Interviewer: The target is a Cu-Zn superoxide dismutase from a Gemmatimonadaceae bacterium: MQYIWRAAVALTLVGCSSAKGRSEGGMEAVERGRADVMDASGRAVGNVILLRTPHGTLLTADLTNLPAGTHAMHIHSVGKCESDFESAGEHYNPGSKSHGYKNPGGRHAGDLPNIHVRSEGNARIDLLIDDLQMQAGDAALFGGDGSSIVIHAFADDYATDPAGGSGGRIACGVVRR

The starting design is a 70-residue minibinder: MELSPEFLRDLEKAIGDIMPPKPTEEQRAERKARLREFLRNNPQYAQYAGFILALSAPNGFEMLQRAKKQ

Where do they meet?

Designer: Mostly on target loops, around A40 to R43, N65 to H71, D84, S119, F154 and G165 to G168. The binder uses its N-terminus and its second, third and fourth helices. All structures and binding effects here are model predictions, so experiments could show otherwise.

Interviewer: In binder helix 3, Q47 hydrogen-bonds to the backbone of target L66 and S119, while L53 rests on target A40 and S41. Suppose someone swapped Q to F at position 47 and L to Y at position 53. Would that upgrade predicted binding?

Designer: No, a large downgrade, with no reliable binding pose. Phenylalanine cannot make glutamine's side-chain hydrogen bonds, and tyrosine adds bulk, but either swap could be responsible.

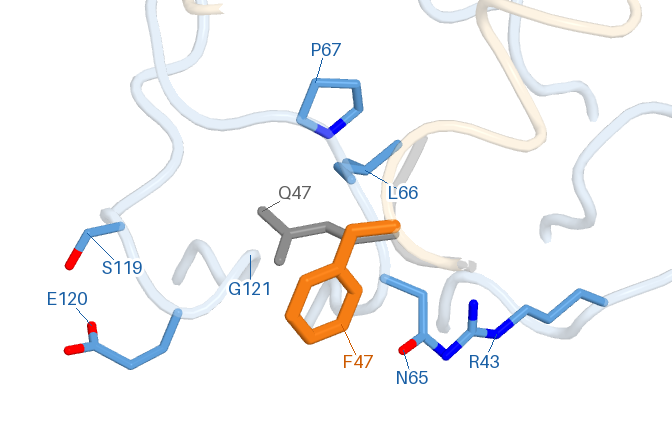
Q to F at position 47 near target L66 and S119, with the old side chain gray, the new one orange and target residues blue. These views use one predicted model apiece and draw its polar contacts as dashes; the text follows the consensus of the predictions, so the two can differ.

Interviewer: Binder K32 forms a salt bridge with target D84, and binder A49 grazes target D39 and R43. Is K to A at position 32, with A to I at position 49, a predicted upgrade?

Designer: No, a steep downgrade, and the mutant's placement is uncertain. Losing the charge pair could hurt, as could fitting a branched side chain where alanine sat.

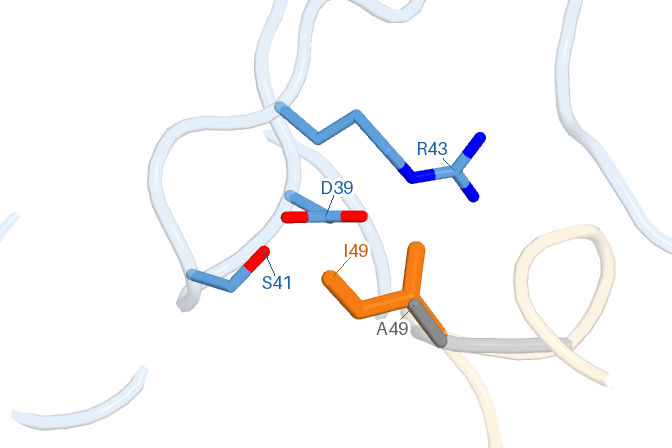
A to I at position 49, overlaid on the earlier pose beside target D39, S41 and R43.

Interviewer: Binder R28, in helix 2, only brushes target D84. Does R to P at position 28, with L to Y at position 53 over target A40 and S41, gain or lose predicted affinity?

Designer: It loses a great deal, and no convincing complex emerges. Proline may disrupt the helix, though the tyrosine is also a suspect.

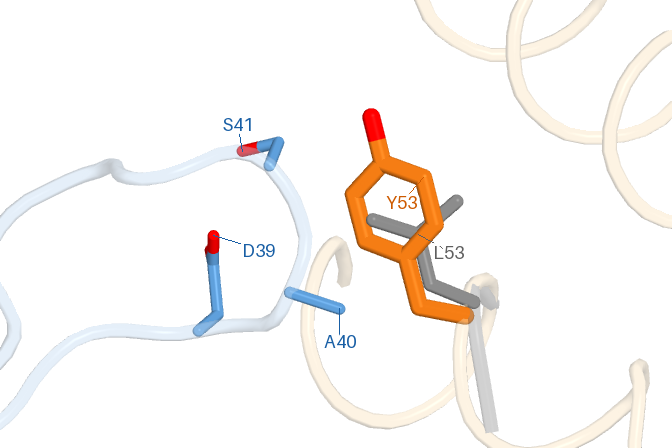
L to Y at position 53, overlaid on the earlier pose beside target D39, A40 and S41.

Interviewer: Binder F51 lightly touches target P67, A153 and I170. How would you describe the predicted impact of F to D at position 51?

Designer: Strongly negative, most likely, with no dependable pose. Aspartate puts a charge among nonpolar neighbours. The ring may also support the binder's own fold.

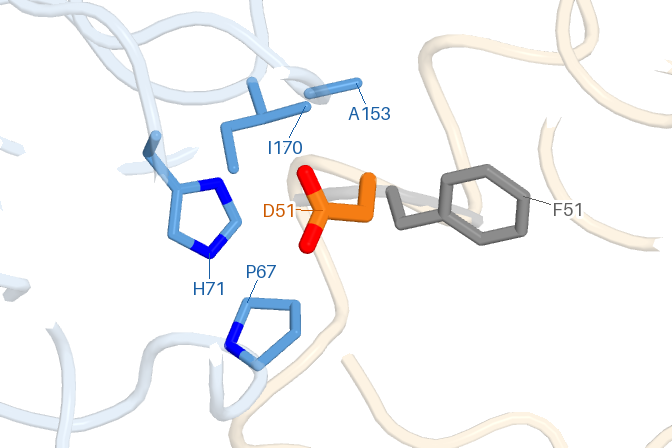
F to D at position 51, overlaid on the earlier pose near target P67, A153 and I170.

Interviewer: Suppose someone swapped only L to Y at position 53, against target A40 and S41. Would predicted binding improve?

Designer: No, it falls sharply. Tyrosine still meets both residues, but binder K32 loses its salt bridge, and binder R36 and Q47 lose hydrogen bonds to target A40 and L66 respectively. The rigid ring probably pushes the binder out of position. This swap could account for both earlier losses involving it. The starting sequence remains the working design.

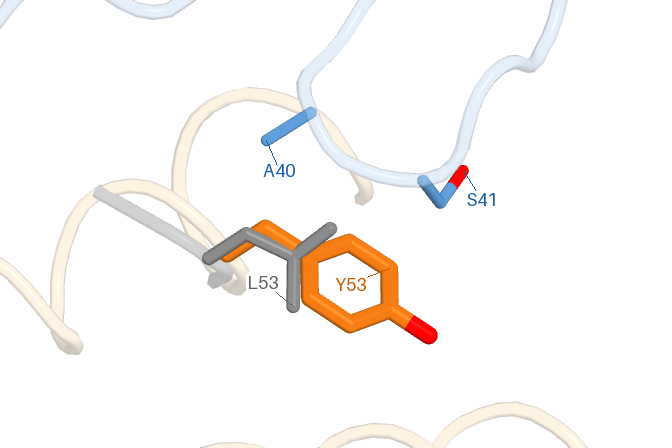
L to Y at position 53 beside target A40 and S41.

Interviewer: Binder L3 skims target P67, and Q47 bonds to the backbone of target L66 and S119. Is L to E at position 3, with Q to M at position 47, a predicted upgrade?

Designer: No, a major downgrade, without a trustworthy pose. Methionine has roughly glutamine's length but lacks its amide. The new charge near target P67 might also contribute.

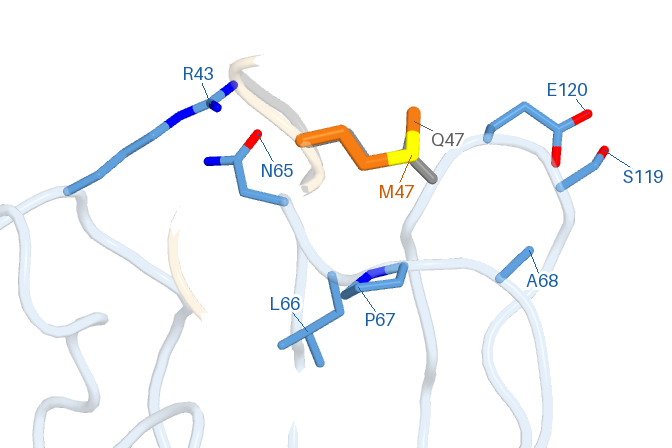
Q to M at position 47 near target L66, P67 and S119.

Interviewer: Binder E2 makes a backbone-to-backbone hydrogen bond with target A68. Does E to N at position 2, with Q to F at position 47 beside target L66 and S119, gain or lose predicted affinity?

Designer: It loses heavily, and its position on the target is unresolved. Asparagine could keep a backbone bond, so I suspect the missing glutamine, though neither swap is isolated.

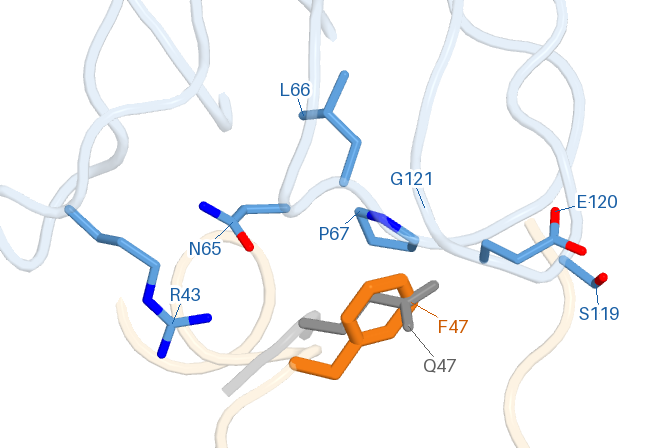
Q to F at position 47 near target L66, S119 and G121.

Interviewer: Binder Y48 lies against target P67, while binder N59, in a loop, has no lasting target contact. What is the predicted impact of Y to E at position 48 and N to D at position 59?

Designer: Positive, most likely, and this becomes the working design. E48 only grazes target P67, and D59 brushes target G168. Binder E2 gains packing on target G69, while binder R36 loses its bond to target A40. These contacts don't clearly explain the gain, and neither swap can take sole credit.

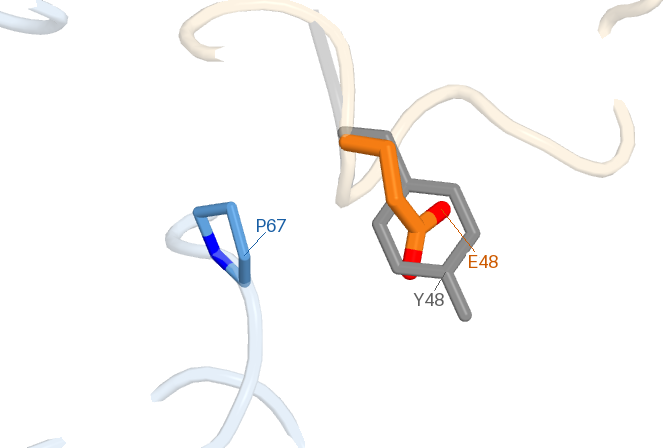
Y to E at position 48 beside target P67.

Interviewer: Binder M1 nestles against target P67, H71, A153 and F154, and its backbone bonds to target T70. Suppose someone swapped M to F at position 1. Would that be a predicted upgrade?

Designer: No, a downgrade. Phenylalanine keeps target P67, H71 and F154 but loses A153 and the T70 bond. Packing by binder E2 and Q47 also recedes. A flexible chain probably fits this recess better than a ring.

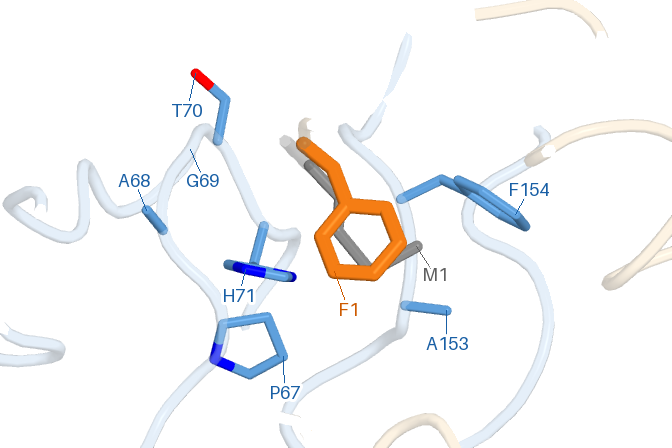
M to F at position 1 among target P67, T70, H71, A153 and F154.

Interviewer: Binder E2 now packs against target A68 and G69, besides its backbone bond. Is E to K at position 2 a predicted upgrade over the working design?

Designer: No, a sideways move, so E2 stays. Lysine drops the packing but keeps the bond to target A68. Tolerating a charge reversal suggests that the backbone matters most here.

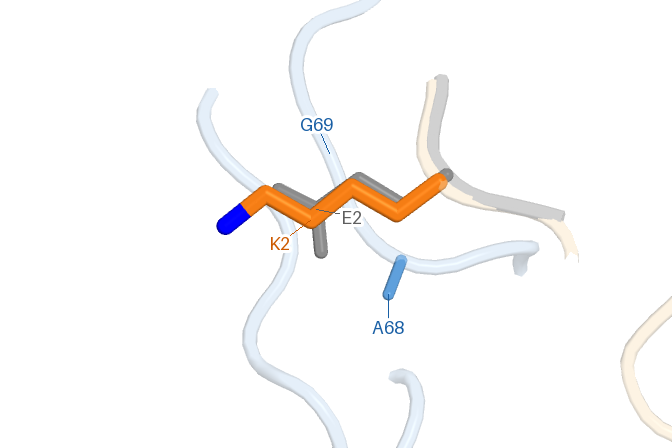
E to K at position 2 beside target A68 and G69.

Interviewer: Binder M63, in helix 4, leans on target F154 and G168. Does M to N at position 63 gain or lose predicted affinity?

Designer: It gains, and the swap is kept. Asparagine packs against target F154 and G167 and hydrogen-bonds to the backbone of G168. Binder F51 also settles onto target A153, and binder P58 onto target E86. Glycine-rich loops leave their backbone accessible, which probably suits a short amide.

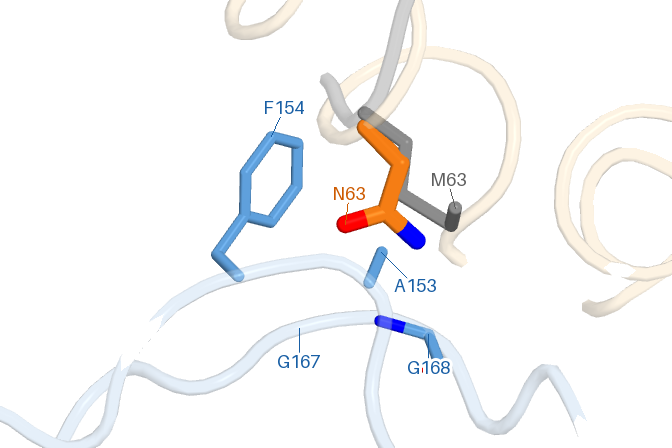
M to N at position 63 near target F154, G167 and G168.

Interviewer: Binder A46 bonds through its backbone to target R43, and binder A67 sits against target F154. What is the predicted impact of A to M at position 46 and A to L at position 67?

Designer: Very negative, most likely, with no credible docking. Both swaps enlarge small residues lying close to the target, so crowding at either is plausible.

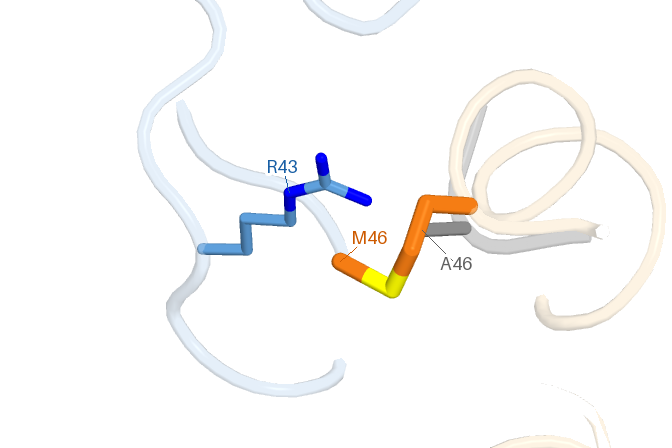
A to M at position 46, overlaid on the earlier pose beside target R43.

Interviewer: Binder P20, in a loop, makes no consistent target contact, and L53 still covers target A40 and S41. Suppose someone swapped P to V at position 20 and L to M at position 53. Would predicted binding improve?

Designer: Yes, and both enter the working design. M53 keeps the same partners and V20 stays clear of the target, while binder R28 loses a salt bridge it had formed with target E86. Methionine may adapt where tyrosine could not, but the contacts don't explain the gain, and valine could contribute.

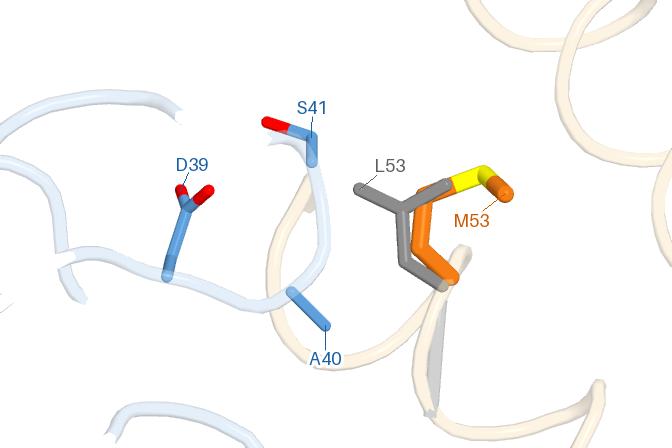
L to M at position 53 beside target D39, A40 and S41.

Interviewer: Binder Q47 still bonds to the backbone of target L66 and S119 and touches G121. Is Q to Y at position 47 a predicted upgrade?

Designer: No, a downgrade. Tyrosine packs against target N65, E120 and G121 and bonds to the E120 backbone, but the original bonds disappear. The amide seems to matter more than extra packing, consistent with the phenylalanine and methionine mutants.

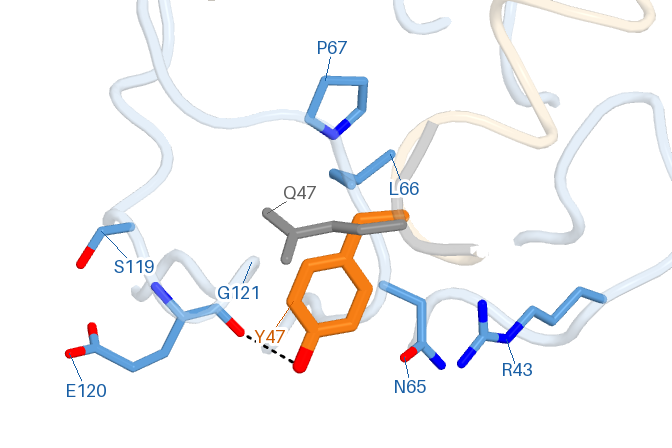
Q to Y at position 47 near target N65, L66, S119, E120 and G121.

Interviewer: Binder R66 lies along target F154 and hydrogen-bonds to the backbone of target G165. Does R to T at position 66 gain or lose predicted affinity?

Designer: It loses severely, leaving no well-defined pose. Threonine is probably too short to cover the ring and reach that backbone, and it is less suited to a helix.

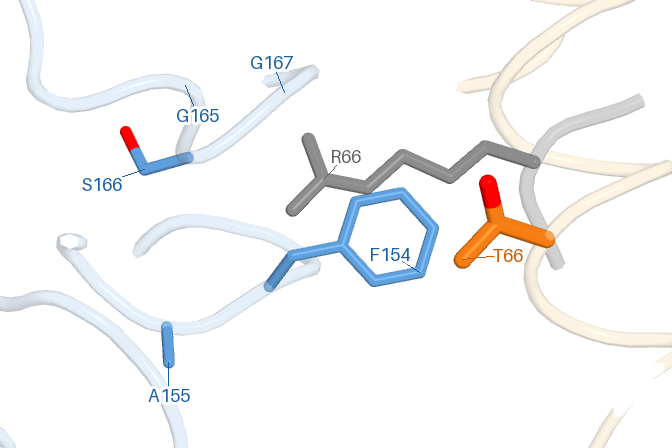
R to T at position 66 near target F154 and G165.

Interviewer: Which design comes out best?

Designer: The one carrying V20, E48, M53, D59 and N63. It has a confidently modelled interface and far better predicted binding than the start: MELSPEFLRDLEKAIGDIMVPKPTEEQRAERKARLREFLRNNPQYAQEAGFIMALSAPDGFENLQRAKKQ

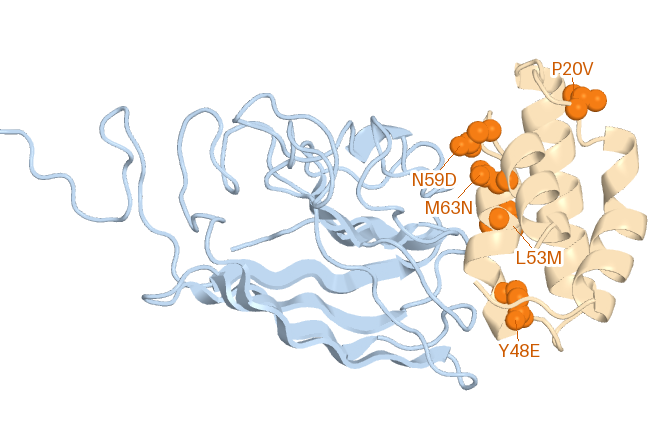
The final complex, with the target pale blue, the binder pale orange and changed side chains as orange spheres.

Interviewer: What does this target want from a binder?

Designer: The predictions favor polar side chains that reach its loop backbones: binder Q47 for target L66 and S119, N63 for G168, and the long R66 for G165. They favor nonpolar packing from a flexible M1 near target H71 and F154, F51 beside target A153, and methionine or leucine at 53 over target A40 and S41. Binder position 2 accepts either charge.

On weaker evidence from paired swaps, they favor keeping binder K32 and R28 facing target D84, and keeping binder positions 46, 49 and 67 small. They argue against aromatic replacements at binder positions 1, 47 and 53, aspartate at 51, and a short side chain like threonine at 66.